# Fitting a nanobody to an acidic helix and its neighbouring patches

How do you grip a surface where carboxylates sit right beside hydrocarbon? The charged groups want water or a polar partner, while the greasy ones want to be covered. That is the problem posed by our target, a YolD-like family protein from Paenibacillus macquariensis. Its site combines an acidic helix, a proline-bearing loop and a cluster of hydrophobic side chains.

Here is the target: MNAVPKPSGKKSTVSRPKRDDFELEELAEKIGEAKESSKRLRFVVWRNNDLIEGIVTELEPATQRVHIQTRDNGLLKILFIDILRADNIE

And here is our starting nanobody: QVQLVESGGGLVQAGGSLRLSCAASGFTTRLYIMWWYRQAPGKEREWVAAILLVGNETWYADSVKGRFTISRDNAKNTVYLQMNSLKPEDTAVYYCNVRNLASVSDEDQYWGQGTQVTVSA

A model of the two together, with the target as the first chain:
């Protein structure tokens, strides 16, 4: 096993949450502004239970990835659509 | 349906300038990256410049940095490629392309028919 049954169906917790175009446009604008100002943000990423905090260093158009430099010295490259939310940090 | 029409190509001597236009219609969102690609005979199609329609980000291939400038006019739904200091190696058919940020599928990608740029020595 198959000791743990998998979720099934297109509306399971495994599916990426849907966002309308307005929500996605606002997300894109926030990420772009944070890159321009080197502002540190907190990211919620689909299928990642850890909070990701870091500075947006690059937007890579060919791969549609946002590059996030984190405090733990890791550079993360995350697909834009997988970023569910980006929050300000105090 | 998204449609793209390029214009502004032509014949120019090395060192000269051209300005390409890409008129877009049918956008339902601004979640697009608009690209200029080029393809010379016998070569693979390559990107040369890109612009994010949400925000102010632009990108350039190393081969065109400092010579080409991408810009947009949102009121006209038009993206421009200003090409200065043209070289014979810039000779190609130039294509406008859009790709949706919210999609990982090639199905949400649209191409124009291209405009010829020829740079003579």
């Amino acid at each position: 096993m198959n000791a743990v049954p998998k979720p099934s169906g297109k509306k399971s917790t495994v599916s990426r949450p849907k966002r309308d175009d307005f929500e996605l446009e606002e997300l894109a604008e926030k990420i772009g502004e944070a890159k321009e100002s080197s502002k540190r943000l907190r990211f919620v990423v689909w299928r990642n239970n850890d909070l990701i905090e870091g500075i947006v260093t690059e937007l890579e158009p060919a791969t549609q990835r946002v590059h996030i430099q984190t405090r733990d010295n890791g550079l993360l490259k995350i697909l834009f659509i997988d970023i569910l939310r980006a929050d300000n940090i105090e | 349906q998204v449609q793209l029409v390029e214009s502004g190509g032509g014949l120019v001597q090395a060192g000269g300038s051209l300005r390409l236009s890409c008129a877009a219609s049918g956008f339902t969102t601004r979640l697009y990256i608009m690209w200029w690609y080029r393809q010379a005979p016998g070569k693979e199609r390559e990107w040369v410049a890109a612009i994010l329609l949400v925000g102010n980000e632009t990108w350039y291939a190393d081969s065109v940095k400092g010579r080409f400038t991408i810009s947009r006019d949102n009121a006209k739904n038009t993206v421009y490629l200003q090409m200065n200091s043209l070289k014979p190696e810039d000779t190609a058919v130039y294509y406008c392309n859009v790709r949706n940020l919210a999609s990982v599928s090639d199905e949400d990608q649209y191409w124009g028919q291209g405009t010829q740029v020829t740079v003579s020595a």

Every structure is computed, and each swap's effect is inferred from those predictions, not measured. Each round modifies the best design so far, which we call the parent sequence. Target residues are always identified as such; all others belong to the binder, whose recognition loops are CDR1, CDR2 and CDR3.

## Round 1

We begin with T28N, R30N and V54R, and get a large predicted loss. In the parent sequence, CDR1's T28 grazes target D21 and the R30 backbone hydrogen-bonds to target E25, while CDR2's V54 rests against target A28 and E29. The variant cannot be placed reliably, so we cannot tell which contact fails.

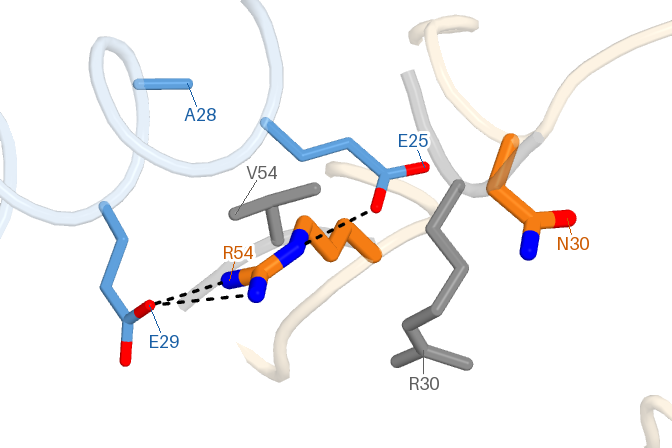
V54R and R30N near target E25, A28 and E29, with old side chains gray, new ones orange and target residues blue. Here and below, any dashes link polar atoms that lie close in one sampled model; a bond that most other predictions lack is treated as absent in the text.

## Round 2

L31F, I33K and N100S together are predicted to be severely damaging. In CDR1, L31 normally nestles against target D21, L24 and E25, and I33 covers target P61; CDR3's N100 only brushes target Q64. No dependable arrangement emerges. Putting a charge against proline's hydrocarbon ring may be costly, but that swap is not isolated.

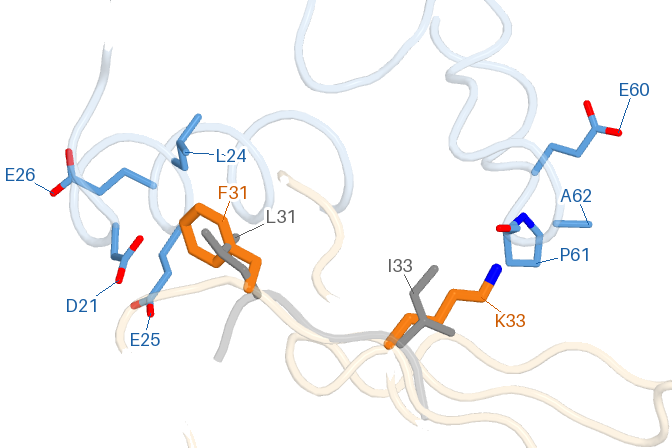
L31F and I33K, laid onto the earlier pose, near target D21, L24, E25 and P61.

## Round 3

Now take L31Y alone: a large predicted loss. Tyrosine replaces the leucine lying against target D21, L24 and E25, and the binder's placement becomes uncertain. We can infer that, in this background, a flexible aliphatic side chain suits the helix better than a broad, rigid ring.

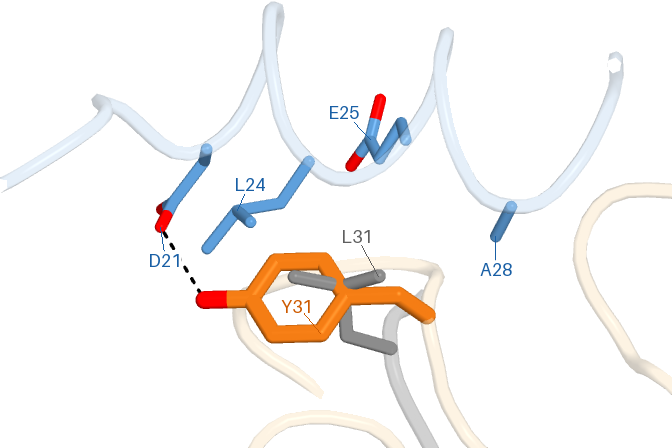
L31Y beside target D21, L24, E25 and A28.

## Round 4

N100Y, in CDR3, is predicted to be tolerated. Where asparagine hardly reaches target Q64, tyrosine bonds to it through the backbone and also hydrogen-bonds to target D21. A102 meets target I81 too. However, L101 and S103 lose their backbone bonds to target Q64, and E57 approaches the like-charged target E36. These changes may cancel, and we keep the parent sequence.

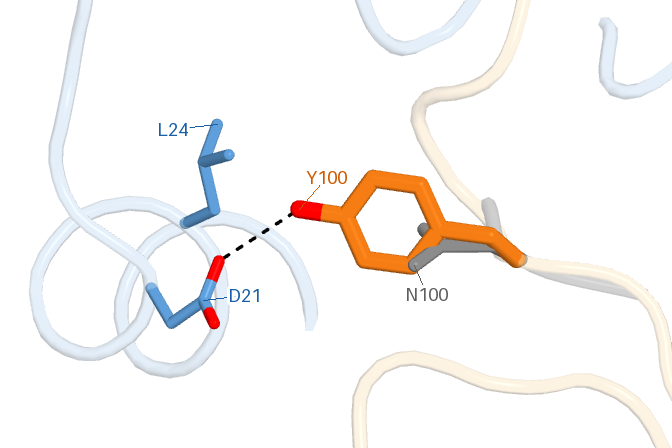
N100Y with target D21 and L24.

## Round 5

With S103V, the prediction is essentially unchanged. Serine and valine both hydrogen-bond to target Q64 through the backbone, which probably explains why the side chain matters little at this CDR3 position. The swap is not kept.

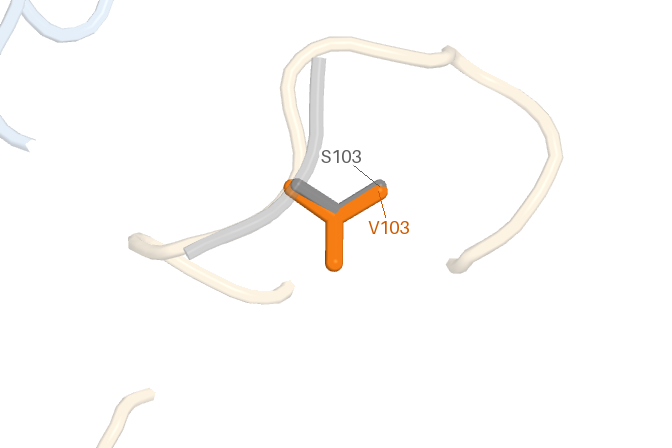
S103V, with no target residue close enough to draw.

## Round 6

V54R by itself is predicted to be highly damaging. Valine sits against target A28 and E29; with arginine, there is no trustworthy complex to inspect. You might expect an acidic helix to welcome a positive charge, but this spot plausibly needs something compact. This swap alone could account for round 1.

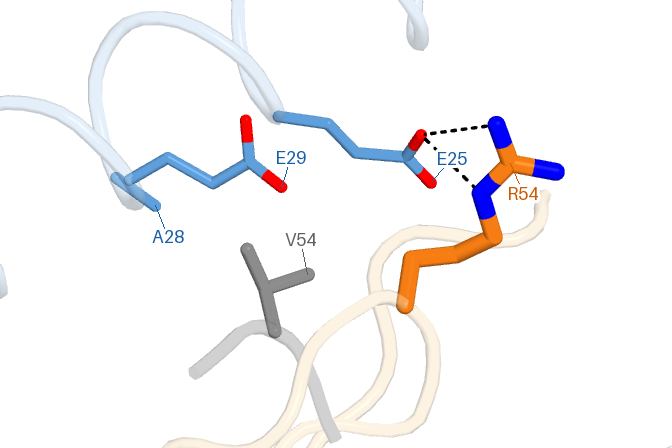
V54R facing target E25, A28 and E29.

## Round 7

Combining I33W, E57W and R99N gives a predicted loss. W33 keeps isoleucine's contact with target P61, reaches target L59 and hydrogen-bonds to target Q64. In CDR2, W57 trades a salt bridge with target K35 for broad contact with the target's I31, G32, K35, E58 and L59. Position 99 stays peripheral.

Meanwhile V54 leaves target A28, and a backbone bond to target Q64 shifts from L101 to N100. Perhaps the big rings gain their contacts by displacing their neighbours.

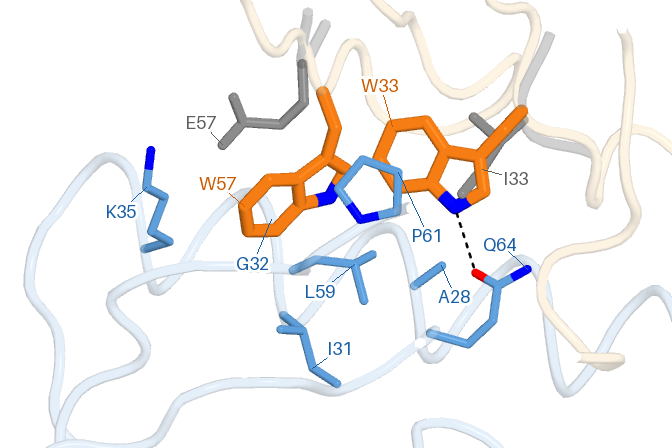
E57W and I33W among target G32, K35, L59, P61 and Q64.

## Round 8

Next come T29K, I33L and V104I, with a heavy predicted loss. T29 ordinarily touches target D21 and hydrogen-bonds to target E25, I33 meets target P61, and CDR3's V104 meets target L79. The variant has no reliable placement. Losing the short, polar threonine may matter, though so may reshaping either hydrophobic side chain.

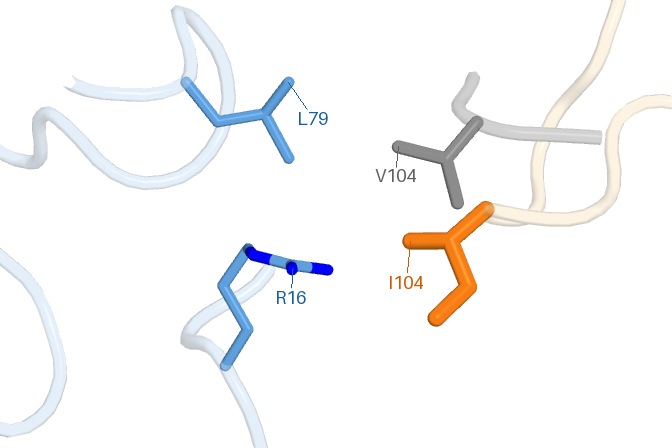
V104I, laid onto the earlier pose, near target R16 and L79.

## Round 9

The swaps T29S, E57S and Q109S are predicted to be strongly damaging. S29 only skims target D21 and E25, losing threonine's hydrogen bond. S57 touches target G32 instead of pairing with target K35, and position 109 has no lasting contact either way. Although R30 settles against target E25, L31 leaves target D21 and V54 leaves target A28. The smaller side chains seem to loosen the fit along the helix.

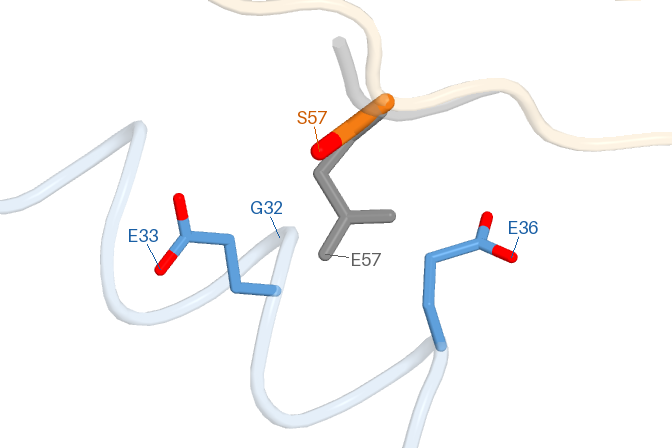
E57S, with the old binder laid onto the new pose, near target G32, E33 and E36.

## Round 10

A large predicted loss follows L31I, R99K and L101E. Besides changing the helix contact at L31 and the marginal R99, this puts a carboxylate where CDR3's L101 leans on target F80. An aromatic face is probably a poor partner for that charge, but no credible complex is available to check.

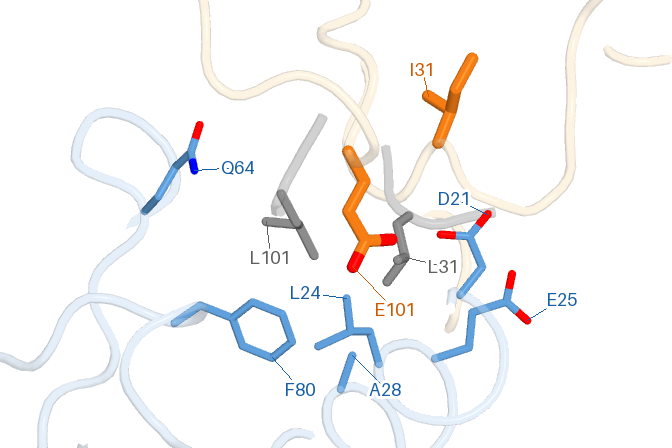
L101E and L31I, laid onto the earlier pose, near target L24, E25, Q64 and F80.

## Round 11

L31D, W59M and R99A are predicted to be very damaging. Aspartate brings negative charge toward target D21 and E25. Methionine removes the CDR2 indole that covers target L59 and P61 and hydrogen-bonds to that leucine's backbone. Either seems likelier to hurt than trimming the peripheral R99, although the new contacts are unresolved.

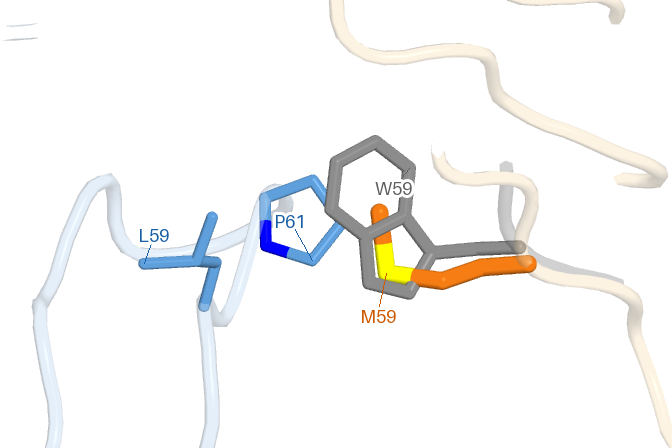
W59M, laid onto the earlier pose, beside target L59 and P61.

## Round 12

For T28P, L31Y and W35Y, we see a predicted loss. P28 gives up a faint touch on target D21. Y31 retains leucine's partners and hydrogen-bonds to target D21, so tyrosine can fit in this company. In CDR1, W35 covers target P61 and A62; Y35 keeps the proline, bonding to its backbone and to target Q64.

Despite further new contacts from W59 and L101, T29 loses its bond to target E25, and L101 and S103 lose theirs to target Q64. The new bonds apparently fail to repay the old.

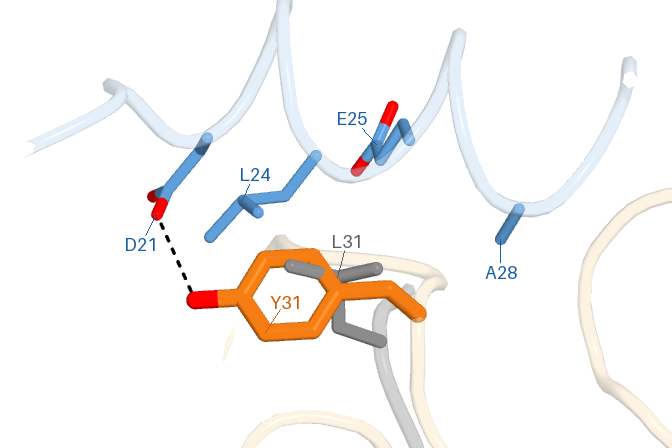
L31Y against target D21, L24, E25 and A28.

## Round 13

L31I, R99S and S103A bring a large predicted loss. In the parent sequence, R99 scarcely meets the target and S103 uses its backbone, so suspicion falls on L31, where isoleucine's earlier branch may fit the helix poorly. That remains an inference, since the swaps come together and leave the pose uncertain.

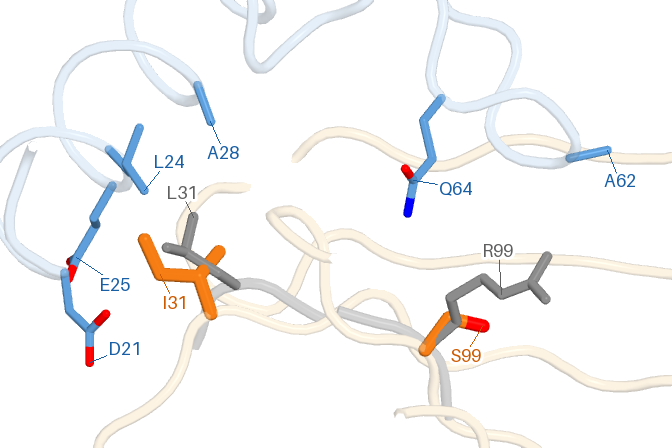
L31I and R99S near target D21, L24, E25, A62 and Q64.

## Round 14

E57Q is predicted to be advantageous. Glutamate's packing and salt bridge with target K35 give way to a neutral amide's hydrogen bond. W59 gains a bond to target E58, and L101 settles against target L59 and Q64, although L31 leaves target D21 and V54 leaves target A28.

Why would losing a salt bridge help? Perhaps glutamine eases repulsion from an acidic surface while preserving glutamate's shape, which serine and tryptophan do not preserve. This variant becomes the parent sequence.

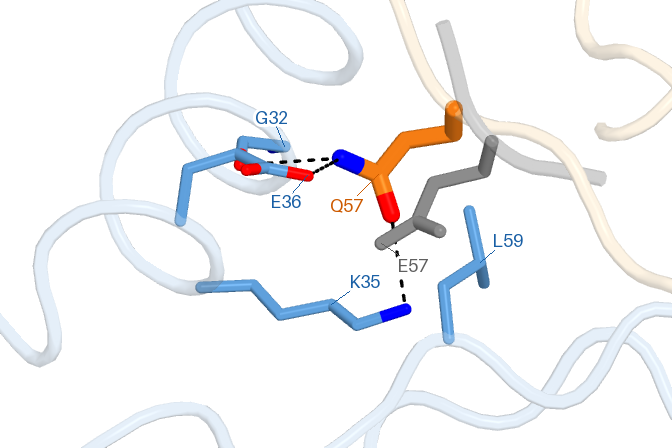
E57Q with target G32, K35, E36 and L59.

## Round 15

Adding G55L, N100H and D106P yields a predicted gain. In CDR2, L55 lies against target E29 and G32, where glycine makes no lasting contact. H100 turns a glancing approach to target Q64 into a backbone hydrogen bond, while position 106 stays off the interface. A102 now meets target F80 and I81, though Q57's bond to target K35 and L101's recently added packing disappear.

Leucine plausibly covers helix surface left open by the target's glycine, but we cannot divide the credit. All three swaps carry forward.

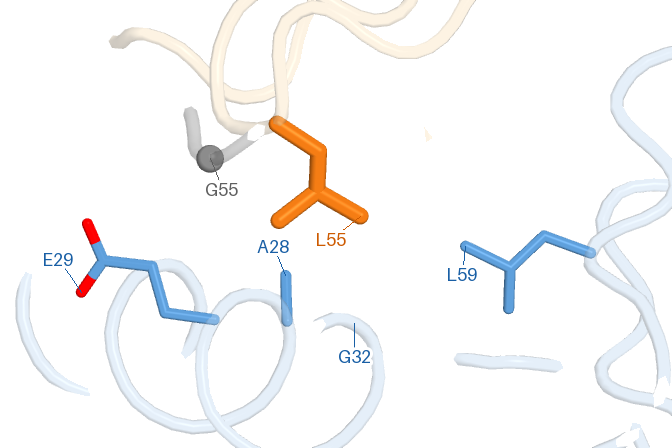
G55L beside target A28, E29, G32 and L59.

## Round 16

V104I is predicted to be neutral. In the current parent sequence, valine only grazes target Q64, L79 and I81. Isoleucine makes no persistent contact, and H100 loses its backbone bond to target Q64. The contacts do not explain why that costs so little. We retain valine.

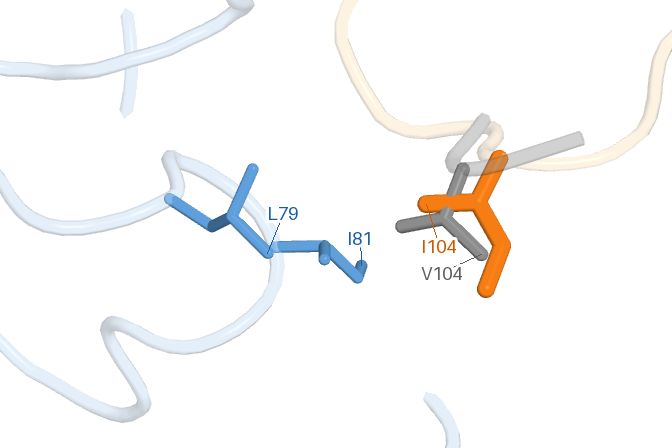
V104I near target L79 and I81.

## Round 17

Together, R30M, L55G and L101R produce a large predicted loss. By now R30 forms salt bridges with target E25 and E29, which methionine cannot do. Glycine removes L55's cover of the helix, and arginine puts a charge where L101 meets target F80. Any of these could contribute, and the variant finds no convincing placement.

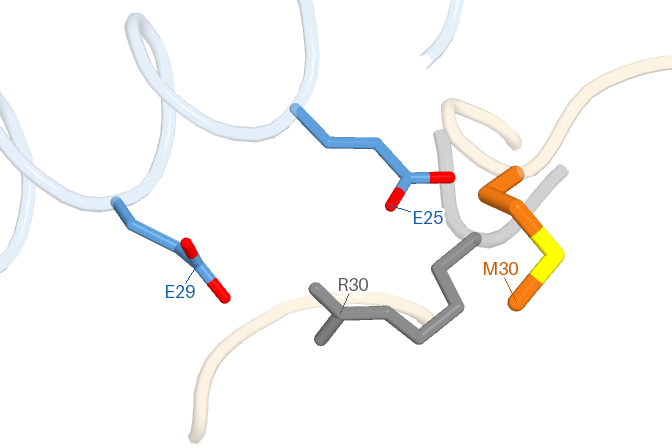
R30M, laid onto the earlier pose, with target E25 and E29.

## Round 18

The set L55F, N56G and S103K is predicted to be damaging. F55 keeps target G32 but shifts from target E29 toward target E33 and E36, while R30 loses its packing against target E25. Position 56 stays out of contact, and K103 preserves the backbone bond to target Q64. The larger ring may be the trouble, but it is not tested alone.

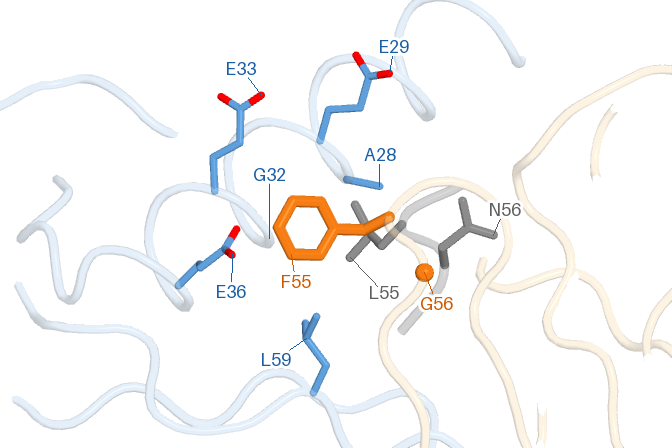
L55F and N56G near target E29, G32, E33 and E36.

## Round 19

M34V, N56G and S103K give a predicted gain. Neither position 34 in CDR1 nor 56 in CDR2 holds a target contact before or after, and K103 keeps serine's backbone bond to target Q64. The new feature is a hydrogen bond from H100 to target D21, suggesting an indirect adjustment of the loops. This variant differs from round 18's at both 34 and 55, so neither position is isolated. We keep all three swaps.

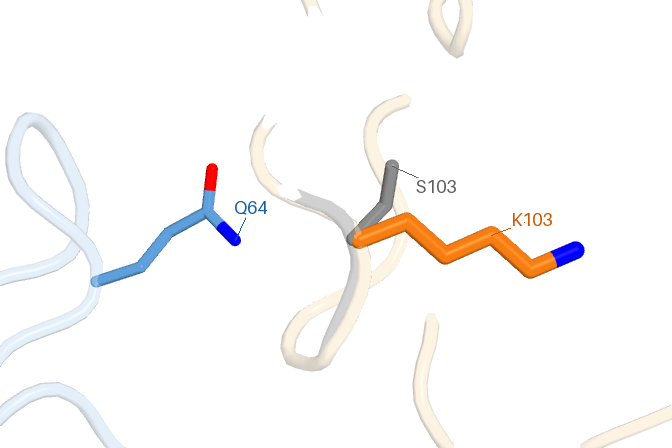
S103K beside target Q64.

## What this target wants

The best design comes from round 19 and carries M34V, G55L, N56G, E57Q, N100H, S103K and D106P. It shows a large predicted gain over the start, with a confidently modelled interface.

Here is its sequence: QVQLVESGGGLVQAGGSLRLSCAASGFTTRLYIVWWYRQAPGKEREWVAAILLVLGQTWYADSVKGRFTISRDNAKNTVYLQMNSLKPEDTAVYYCNVRHLAKVSPEDQYWGQGTQVTVSA

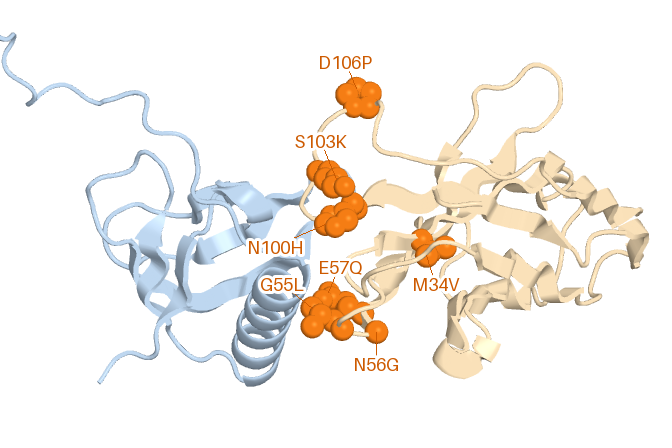
The final complex, with the target pale blue, the binder pale orange and side chains that differ from the start as orange spheres.

Along the acidic helix, the predictions favor aliphatic side chains flanked by polar partners. L31, V54 and L55 cover the surface, T29 hydrogen-bonds to target E25, R30 pairs with target E25 and E29, and H100 reaches target D21. Nearby, at position 57, they prefer neutral glutamine to glutamate.

Around target P61, the favored design keeps hydrophobic I33, W35 and W59, with W59 also bonding to the adjoining strand. CDR3 offers backbone hydrogen bonds to target Q64, leaving the side chain at 103 fairly free, and lays nonpolar L101, A102 and V104 against target L79, F80 and I81.

The clearest things to avoid are arginine at 54 and tyrosine at 31, each predicted to be very damaging alone. Grouped swaps also caution, less directly, against other replacements for L31, changes to T29 or the residues around target P61, and charge at 101. Above all, the predictions favor side chains that suit the existing fit, since extra bulk and extra hydrogen bonds can come at their neighbours' expense.